Target, the DUF4325 domain-containing protein from Alphaproteobacteria (the chain shown may be one domain of it): MMMQTIDLDRLTGNGKVHNLSGHVRGLAARTEFGLDDLDTASAQVRVIVPDHVYSLSPSFVQGLFSASVKALGNNPATFFSHYEIVASELVRRQIDRAMLNITLDRDFTAN
Starting binder, a nanobody of 121 residues: DVQLQESGGGSVQAGGSLTLSCTASGLDLSKYIVGWYRQAPGKERELIATIFEDGETLYKDSVQGRFIITRDNTGDNTKSTVTLQMNRLKPEDTAVYYCNTLDLRRATETWGQGTRVTVSS

Co-folded model of the target and the binder:
Amino acid sequence: MMMQTIDLDRLTGNGKVHNLSGHVRGLAARTEFGLDDLDTASAQVRVIVPDHVYSLSPSFVQGLFSASVKALGNNPATFFSHYEIVASELVRRQIDRAMLNITLDRDFTAN
Amino acid sequence: DVQLQESGGGSVQAGGSLTLSCTASGLDLSKYIVGWYRQAPGKERELIATIFEDGETLYKDSVQGRFIITRDNTGDNTKSTVTLQMNRLKPEDTAVYYCNTLDLRRATETWGQGTRVTVSS
Repeated sequence: MMMQTIDLDRLTGNGKVHNLSGHVRGLAARTEFGLDDLDTASAQVRVIVPDHVYSLSPSFVQGLFSASVKALGNNPATFFSHYEIVASELVRRQIDRAMLNITLDRDFTAN
Repeated sequence: DVQLQESGGGSVQAGGSLTLSCTASGLDLSKYIVGWYRQAPGKERELIATIFEDGETLYKDSVQGRFIITRDNTGDNTKSTVTLQMNRLKPEDTAVYYCNTLDLRRATETWGQGTRVTVSS
């Protein structure tokens, strides 16, 4: 199966932004990358977080991935079988924590 | 072989409290993320609370502020315990409660027998 790649560097102004935050910004990124369609496709999705991004906030990750987690059975293992995250260890831990928040149905939609 | 053992369940009236305990044989719980799950009749098992190796905790909103997950890594490192203190219990908390280690990249396939909690109004 084909691997589709999305590169979050598109959100950093070519390296000017080091922290991705905000639920609305996460939703906008989801729309820009077409994740609704990718969630139903058989191809895996590789997400690249560039090394100059030091953090993704819980609200940003929720905006970006909450609908994907729900579409994939509200199960982190199923999510990570479909999504390959290429990121620093620190950012990967932030994403893991956000995935648990989503699975636990924590609400971060308020800005 | 890894075996999870849950205890501390019982019947209480709404507003009451119970303390659940989780032990494991065949592994050191202190080295893992541990989660508490519950399964109400006719529903799927759901994760409700987690505790990370460093003690940080996350809770489902419906139990936040009422349930407290803790771990005891003091003393004998070969016998770690994870505890779920449940306060201000409601009838909707009625379920069989399970603990397990949590791996975000692998589905959990081995479960203990669980401990039953019944909350009457």

Residues are numbered sequentially along each chain as shown, not by an antibody scheme. The structures and the outcomes below are all computed; no experiment has checked them.

The binder sits on a mostly helical face of the target. Its greasy part includes the target's P76, F80, L100 and L104, and charged residues lie around it: D96, R97 and R106. In the starting design, CDR3 supplies L104, which lies against the target's P76, F80, D96 and L100 and shares a backbone-to-backbone hydrogen bond with A77. Next to it, the binder's R105 forms a salt bridge with the target's D96, and L102 rests on L100. CDR2 brings F52 to L100, L58 to R97, L100 and N101, and E56 to a salt bridge with R97. From the framework, L47 and K60 pack against the target's L104, while D61 pairs with the target's R106. Each variant below is compared with the running best, which at the outset is this starting design.

The first variant carries R106->H in CDR3. Following R106->H, the binder–target complex shows essentially unchanged predicted binding, and the running best stays as it is. The binder's R106 only grazes the target's A77, and H106 does the same. A side chain with so little contact probably has little to lose.

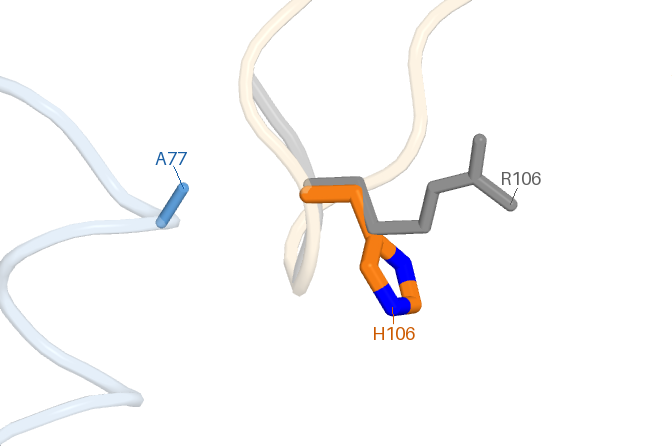
R106->H near the target's A77, with the old side chain in gray, the new one in orange and the target in blue. Only one of the repeated predictions is pictured each time, with dashes for its possible hydrogen bonds; the discussion ignores those that don't recur across predictions.

Next comes T50->R in CDR2. Here's my read on T50->R: probably a loss in affinity, as modelled, so the mutation is not kept. T50 lightly touches the target's L100 and L104, whereas R50 gets no reliable placement. A long, charged side chain is probably a poor neighbor for two leucines.

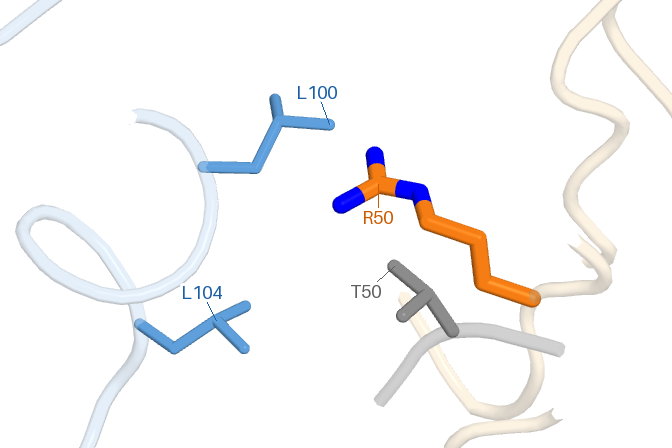
T50->R beside the target's L100 and L104.

Now L104->Y, in CDR3. Annotation for L104->Y: strongly affinity-reducing, by prediction, and the running best is unchanged. L104 is the starting design's most connected side chain, touching P76, F80, D96 and L100. For Y104 the model finds no dependable position. The likely problem is size, with a polar hydroxyl added.

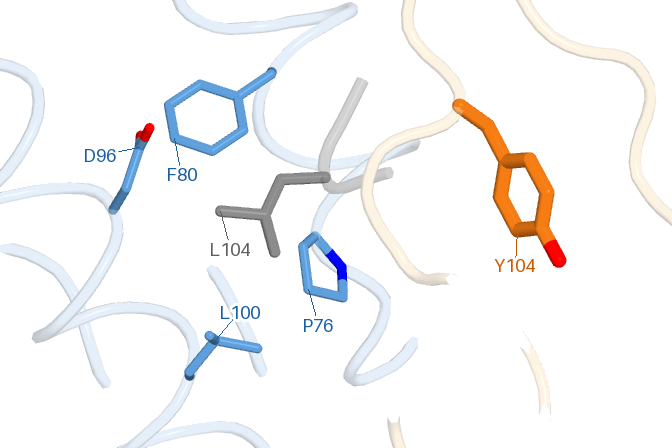
L104->Y near the target's P76, F80, D96 and L100, with the variant laid onto the earlier design's pose.

The following variant pairs Y59->F in CDR2 with L102->W in CDR3. As a variant of the running best, this pair is predicted to be a weaker binder of the target, and neither mutation is carried forward. Y59 makes slight contact with the target's L104 and R106, and L102 packs against L100; neither replacement is placed with confidence. The bulk of W102 may be to blame, but the two mutations were never separated.

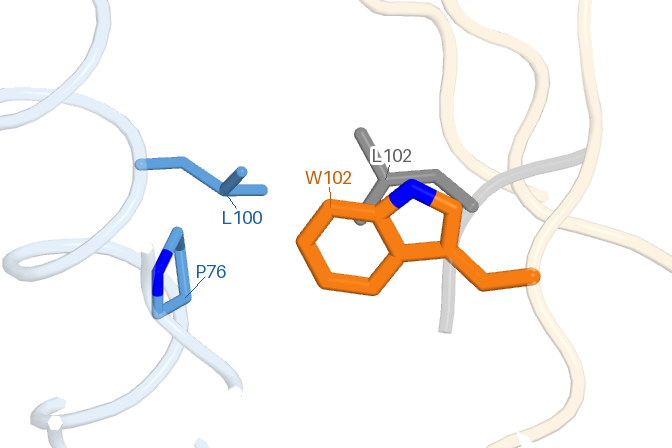
L102->W near the target's P76 and L100, with the variant laid onto the earlier design's pose.

Back to position 104, with L104->W. Following L104->W, the binder–target complex shows badly impaired predicted binding, and the running best stands. The leucine's contacts with P76, F80, D96 and L100 give way to a side chain the model cannot settle. Tryptophan is much larger than leucine, and the space here is probably too small for it.

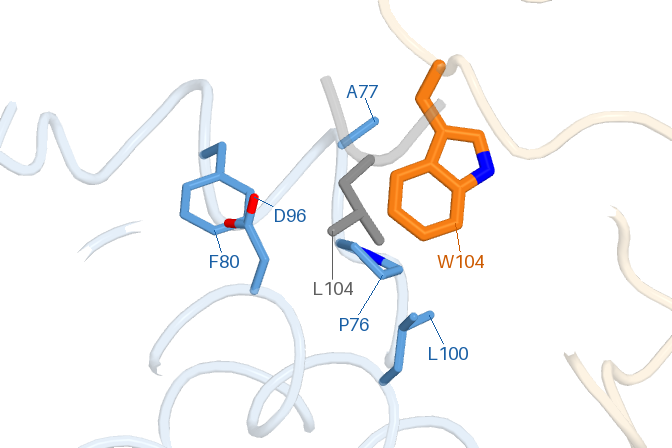
L104->W near the target's P76, A77, F80, D96 and L100, with the variant laid onto the earlier design's pose.

L58->V trims a CDR2 side chain. Here's my read on L58->V: probably no real difference in predicted affinity, so the running best keeps its leucine. L58 touches the target's R97, L100 and N101; V58 keeps L100 and N101, loses R97 and reaches L104. Both side chains are nonpolar, which probably lets one stand in for the other.

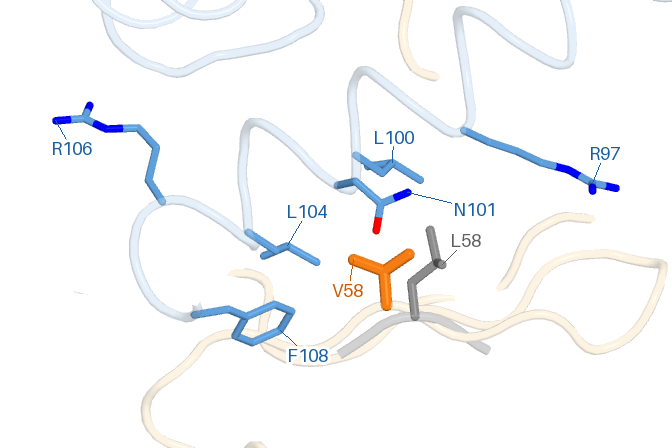
L58->V near the target's R97, L100, N101 and L104.

The next variant combines L104->I and R106->K, both in CDR3. Annotation for L104->I with R106->K: affinity-reducing, by prediction, and the pair is set aside. L104 had the broad contacts already described, and R106 only brushed A77. Neither new side chain is confidently positioned, and this variant alone cannot say which mutation matters.

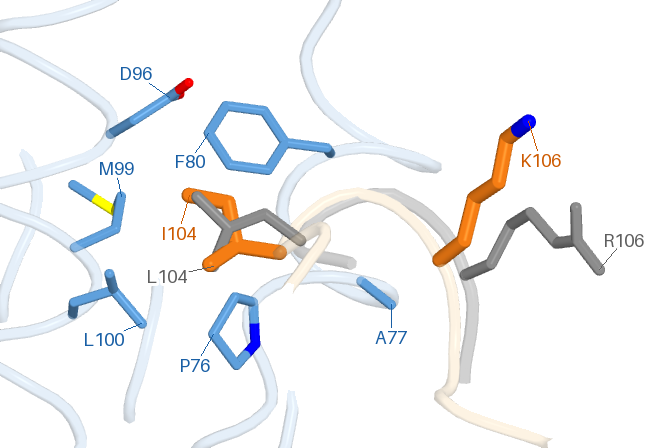
L104->I and R106->K near the target's P76, A77, F80, D96 and L100.

L104->F tries another aromatic ring. As a variant of the running best, L104->F is predicted to be a much weaker binder of the target, and it is not kept. F104 has no trustworthy pose where L104 met P76, F80, D96 and L100. Phenylalanine is as greasy as the site could ask, so its larger, flat ring is the likelier fault.

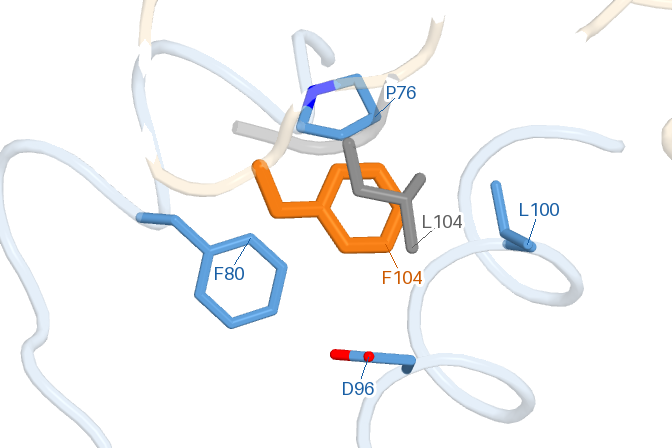
L104->F near the target's P76, F80, D96 and L100.

E56->Q removes a negative charge from CDR2. Following E56->Q, the binder–target complex shows about the same predicted binding, and the running best retains E56. The glutamate packs on the target's R97 and forms a salt bridge with it; Q56 still packs there and makes a hydrogen bond instead. That polar contact probably makes up for much of the lost charge pairing.

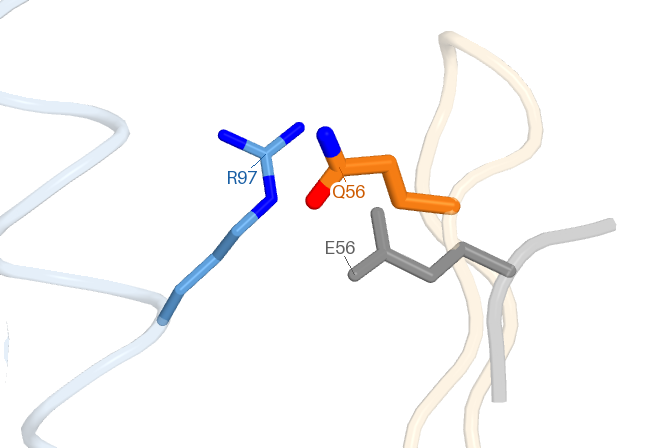
E56->Q beside the target's R97.

Two mutations arrive together next: E56->D in CDR2 and R105->N in CDR3. Here's my read on E56->D with R105->N: probably a large loss in predicted affinity, so both are dropped. At the start E56 pairs with the target's R97, while R105 pairs with D96 and packs on F80. Neither D56 nor N105 is placed reliably. Asparagine cannot form R105's salt bridge, and aspartate is shorter than glutamate, but the blame cannot be divided between them.

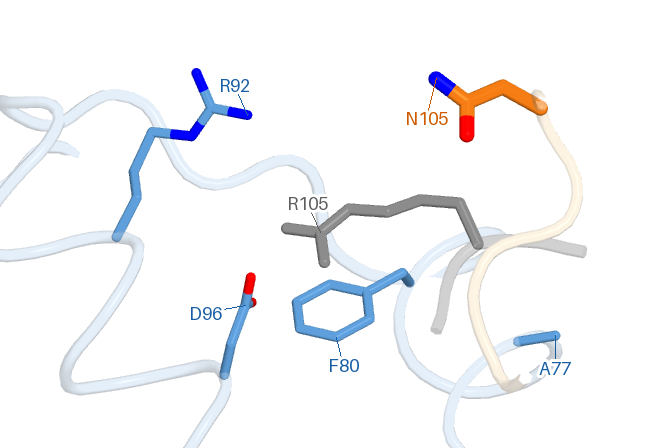
R105->N near the target's A77, F80, R92 and D96, with the variant laid onto the earlier design's pose.

L104->I now appears alone. Annotation for L104->I: affinity-reducing, by prediction, and leucine stays in the running best. The model again finds no firm position for I104 among P76, F80, D96 and L100. Isoleucine matches leucine in size and greasiness but branches differently, so shape probably counts here. The result also suggests that isoleucine is enough to explain the loss in the earlier pair with R106->K.

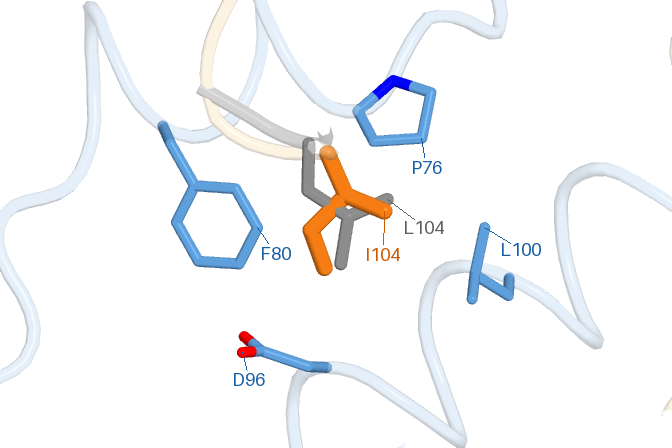
L104->I near the target's P76, F80, D96 and L100.

L102->G strips a CDR3 side chain entirely. As a variant of the running best, L102->G is predicted to be a far weaker binder of the target, and it goes no further. L102 packs on the target's L100, while G102 has no side chain to offer and no confident placement. Glycine also makes a loop more flexible, which may add to the cost.

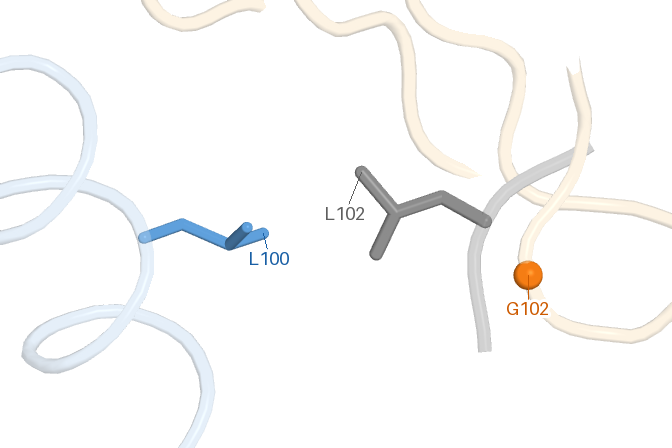
L102->G near the target's L100, with the variant laid onto the earlier design's pose.

L58->T returns to CDR2. Following L58->T, the binder–target complex shows roughly unchanged predicted binding, and the running best remains the starting design. T58 keeps N101 but gives up L58's contacts with R97 and L100. Elsewhere, the binder's D54 gains a salt bridge with the target's R97, which may offset the loss.

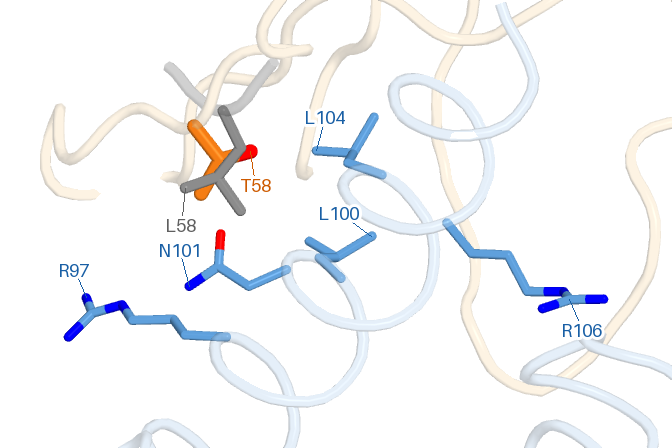
L58->T near the target's R97, L100, N101 and L104.

R105->W tests the arginine in CDR3 by itself. Here's my read on R105->W: probably a large loss in predicted affinity, and the running best does not change. R105 packs on the target's F80 and pairs with D96; W105 has no dependable pose. Tryptophan carries no charge, so it cannot replace the salt bridge.

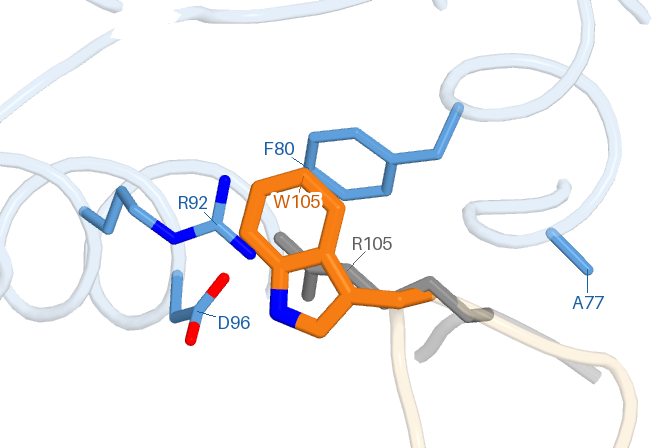
R105->W near the target's A77, F80, R92 and D96.

The next variant joins I33->T in CDR1 to A107->N in CDR3. Annotation for I33->T with A107->N: affinity-enhancing, by prediction, and this variant becomes the running best. Position 33 has no steady target contact before or after. A107 merely skims A77, whereas N107 makes a hydrogen bond to the target's N75, and D54 gains a salt bridge with R97. Those contacts may help, but the two mutations' shares are unknown.

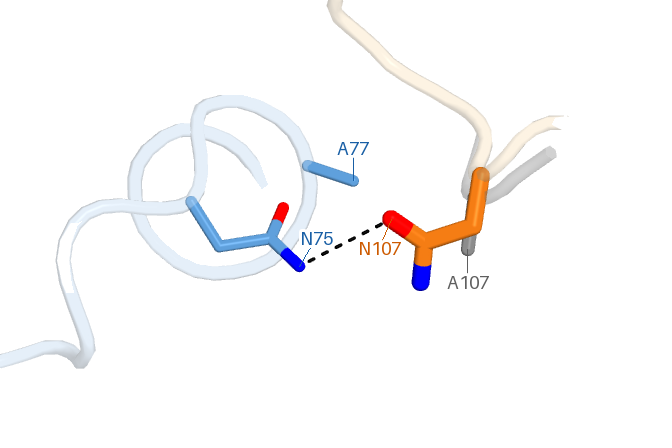
A107->N near the target's N75 and A77.

F52->L is made on that new background. As a variant of the running best, F52->L is predicted to be a stronger binder of the target, and it is carried forward. F52 touches the target's R97 and L100; L52 keeps only L100. Around it, T33 now reaches L100, L47 reaches T103 and L102 reaches P76, while L104 loses P76 and its backbone hydrogen bond with A77, and R105 loses F80. With gains and losses this mixed, the contacts don't explain the improvement.

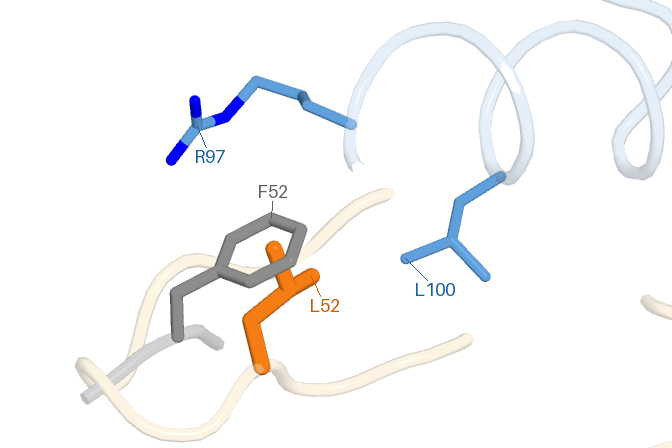
F52->L near the target's R97 and L100.

N107->A puts alanine back in CDR3. Following N107->A, the binder–target complex shows improved predicted binding, and A107 joins the running best alongside T33 and L52. N107 packs on the target's A77 and F80, and A107 packs on F80 and S81. A small nonpolar side chain may simply suit this spot beside F80 better than a polar one.

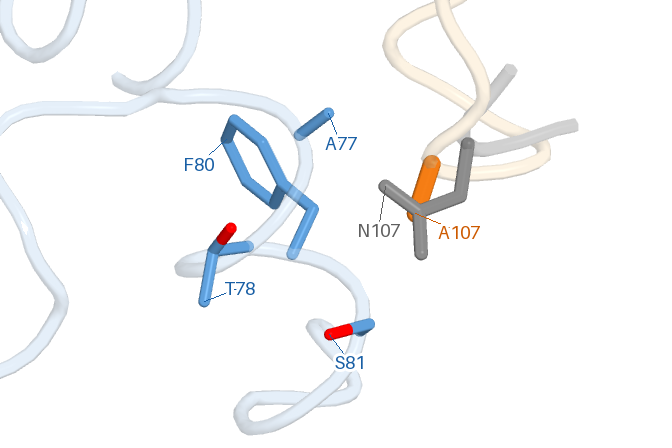
N107->A near the target's A77, T78, F80 and S81.

E109->I swaps a charged CDR3 residue for a greasy one. Here's my read on E109->I: probably a large loss in predicted affinity, so E109 stays. E109 makes a hydrogen bond to the target's N75 and packs on A77; I109 holds no steady contact. The backbone hydrogen bond from the binder's L104 to the target's R92 disappears too. Isoleucine's side chain cannot hydrogen-bond, which probably accounts for part of the damage.

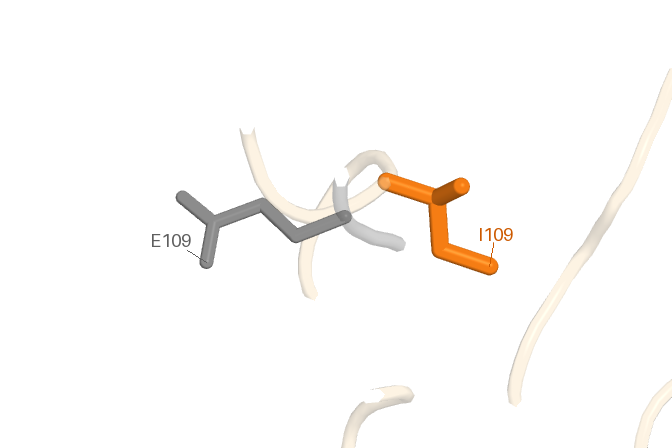
E109->I, with the old binder laid onto the new pose and no target residue close enough to be drawn.

L102->A shortens the CDR3 side chain without removing it. Annotation for L102->A: affinity-enhancing, by prediction, and it enters the running best. L102 packs on the target's P76 and A77, while A102 has no steady contact. L104 regains P76, though L58 loses N101. Relieving crowding near L104 is one possible reason, but the contacts don't settle it.

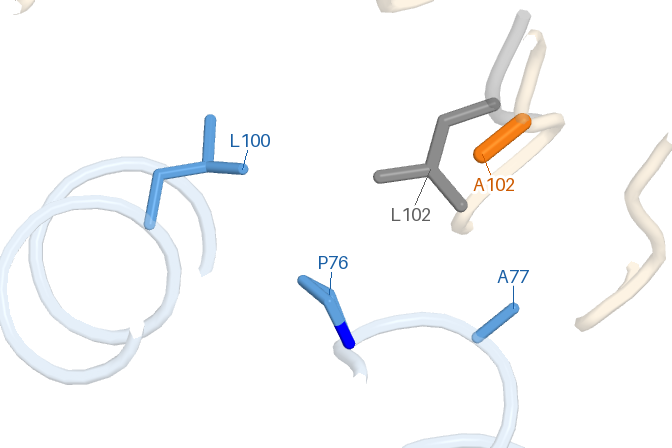
L102->A near the target's P76, A77 and L100.

That variant is the overall best, and it is predicted to bind far better than the starting design. It differs from the start by I33->T, F52->L and L102->A, since position 107 is alanine again: DVQLQESGGGSVQAGGSLTLSCTASGLDLSKYTVGWYRQAPGKERELIATILEDGETLYKDSVQGRFIITRDNTGDNTKSTVTLQMNRLKPEDTAVYYCNTADLRRATETWGQGTRVTVSS

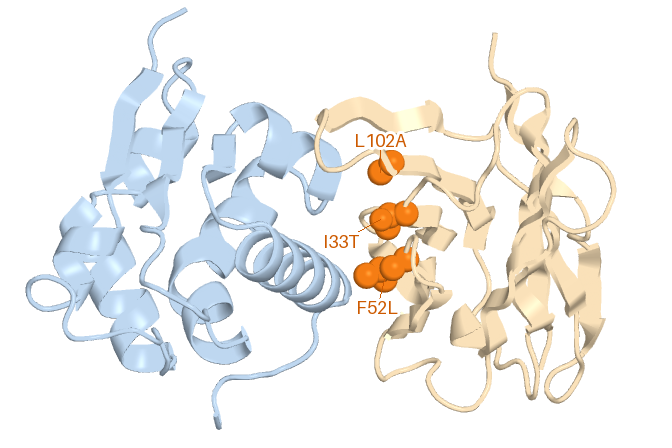
The whole final complex, with the target in pale blue, the binder in pale orange and the side chains that differ from the start as orange spheres.

What do the predictions favor against this target? Above all, a leucine at binder position 104, set among P76, F80 and D96. Tyrosine, tryptophan and phenylalanine there are all far worse, and isoleucine is plainly worse. Beside it, R105 looks valuable for its salt bridges with the target's E89 and D96: tryptophan alone is very costly, and asparagine fails in company with E56->D. E109, bound to N75, should stay polar, judging by the one replacement tried.

In CDR2, leucine is favored over phenylalanine at 52, against the target's L100, and threonine over arginine at 50. Position 56 needs a partner for the target's R97, and glutamate and glutamine serve about equally. Position 58 is forgiving, accepting leucine, valine or threonine.

At 102, small but not absent seems best. Alanine helps in the later background; glycine hurts badly in the earlier one, as does tryptophan, more mildly, alongside Y59->F. Alanine is also favored at 107, at least once L52 is present. T33 is in the best design and touches L100 there, but it was never tested apart from A107->N, so its benefit is only likely. K60 and D61 pair with the target's D105 and R106 and are worth keeping, though neither was varied. The things to avoid are bulk at 104, loss of the charge at 105, and a long charged side chain at 50 facing the target's leucines.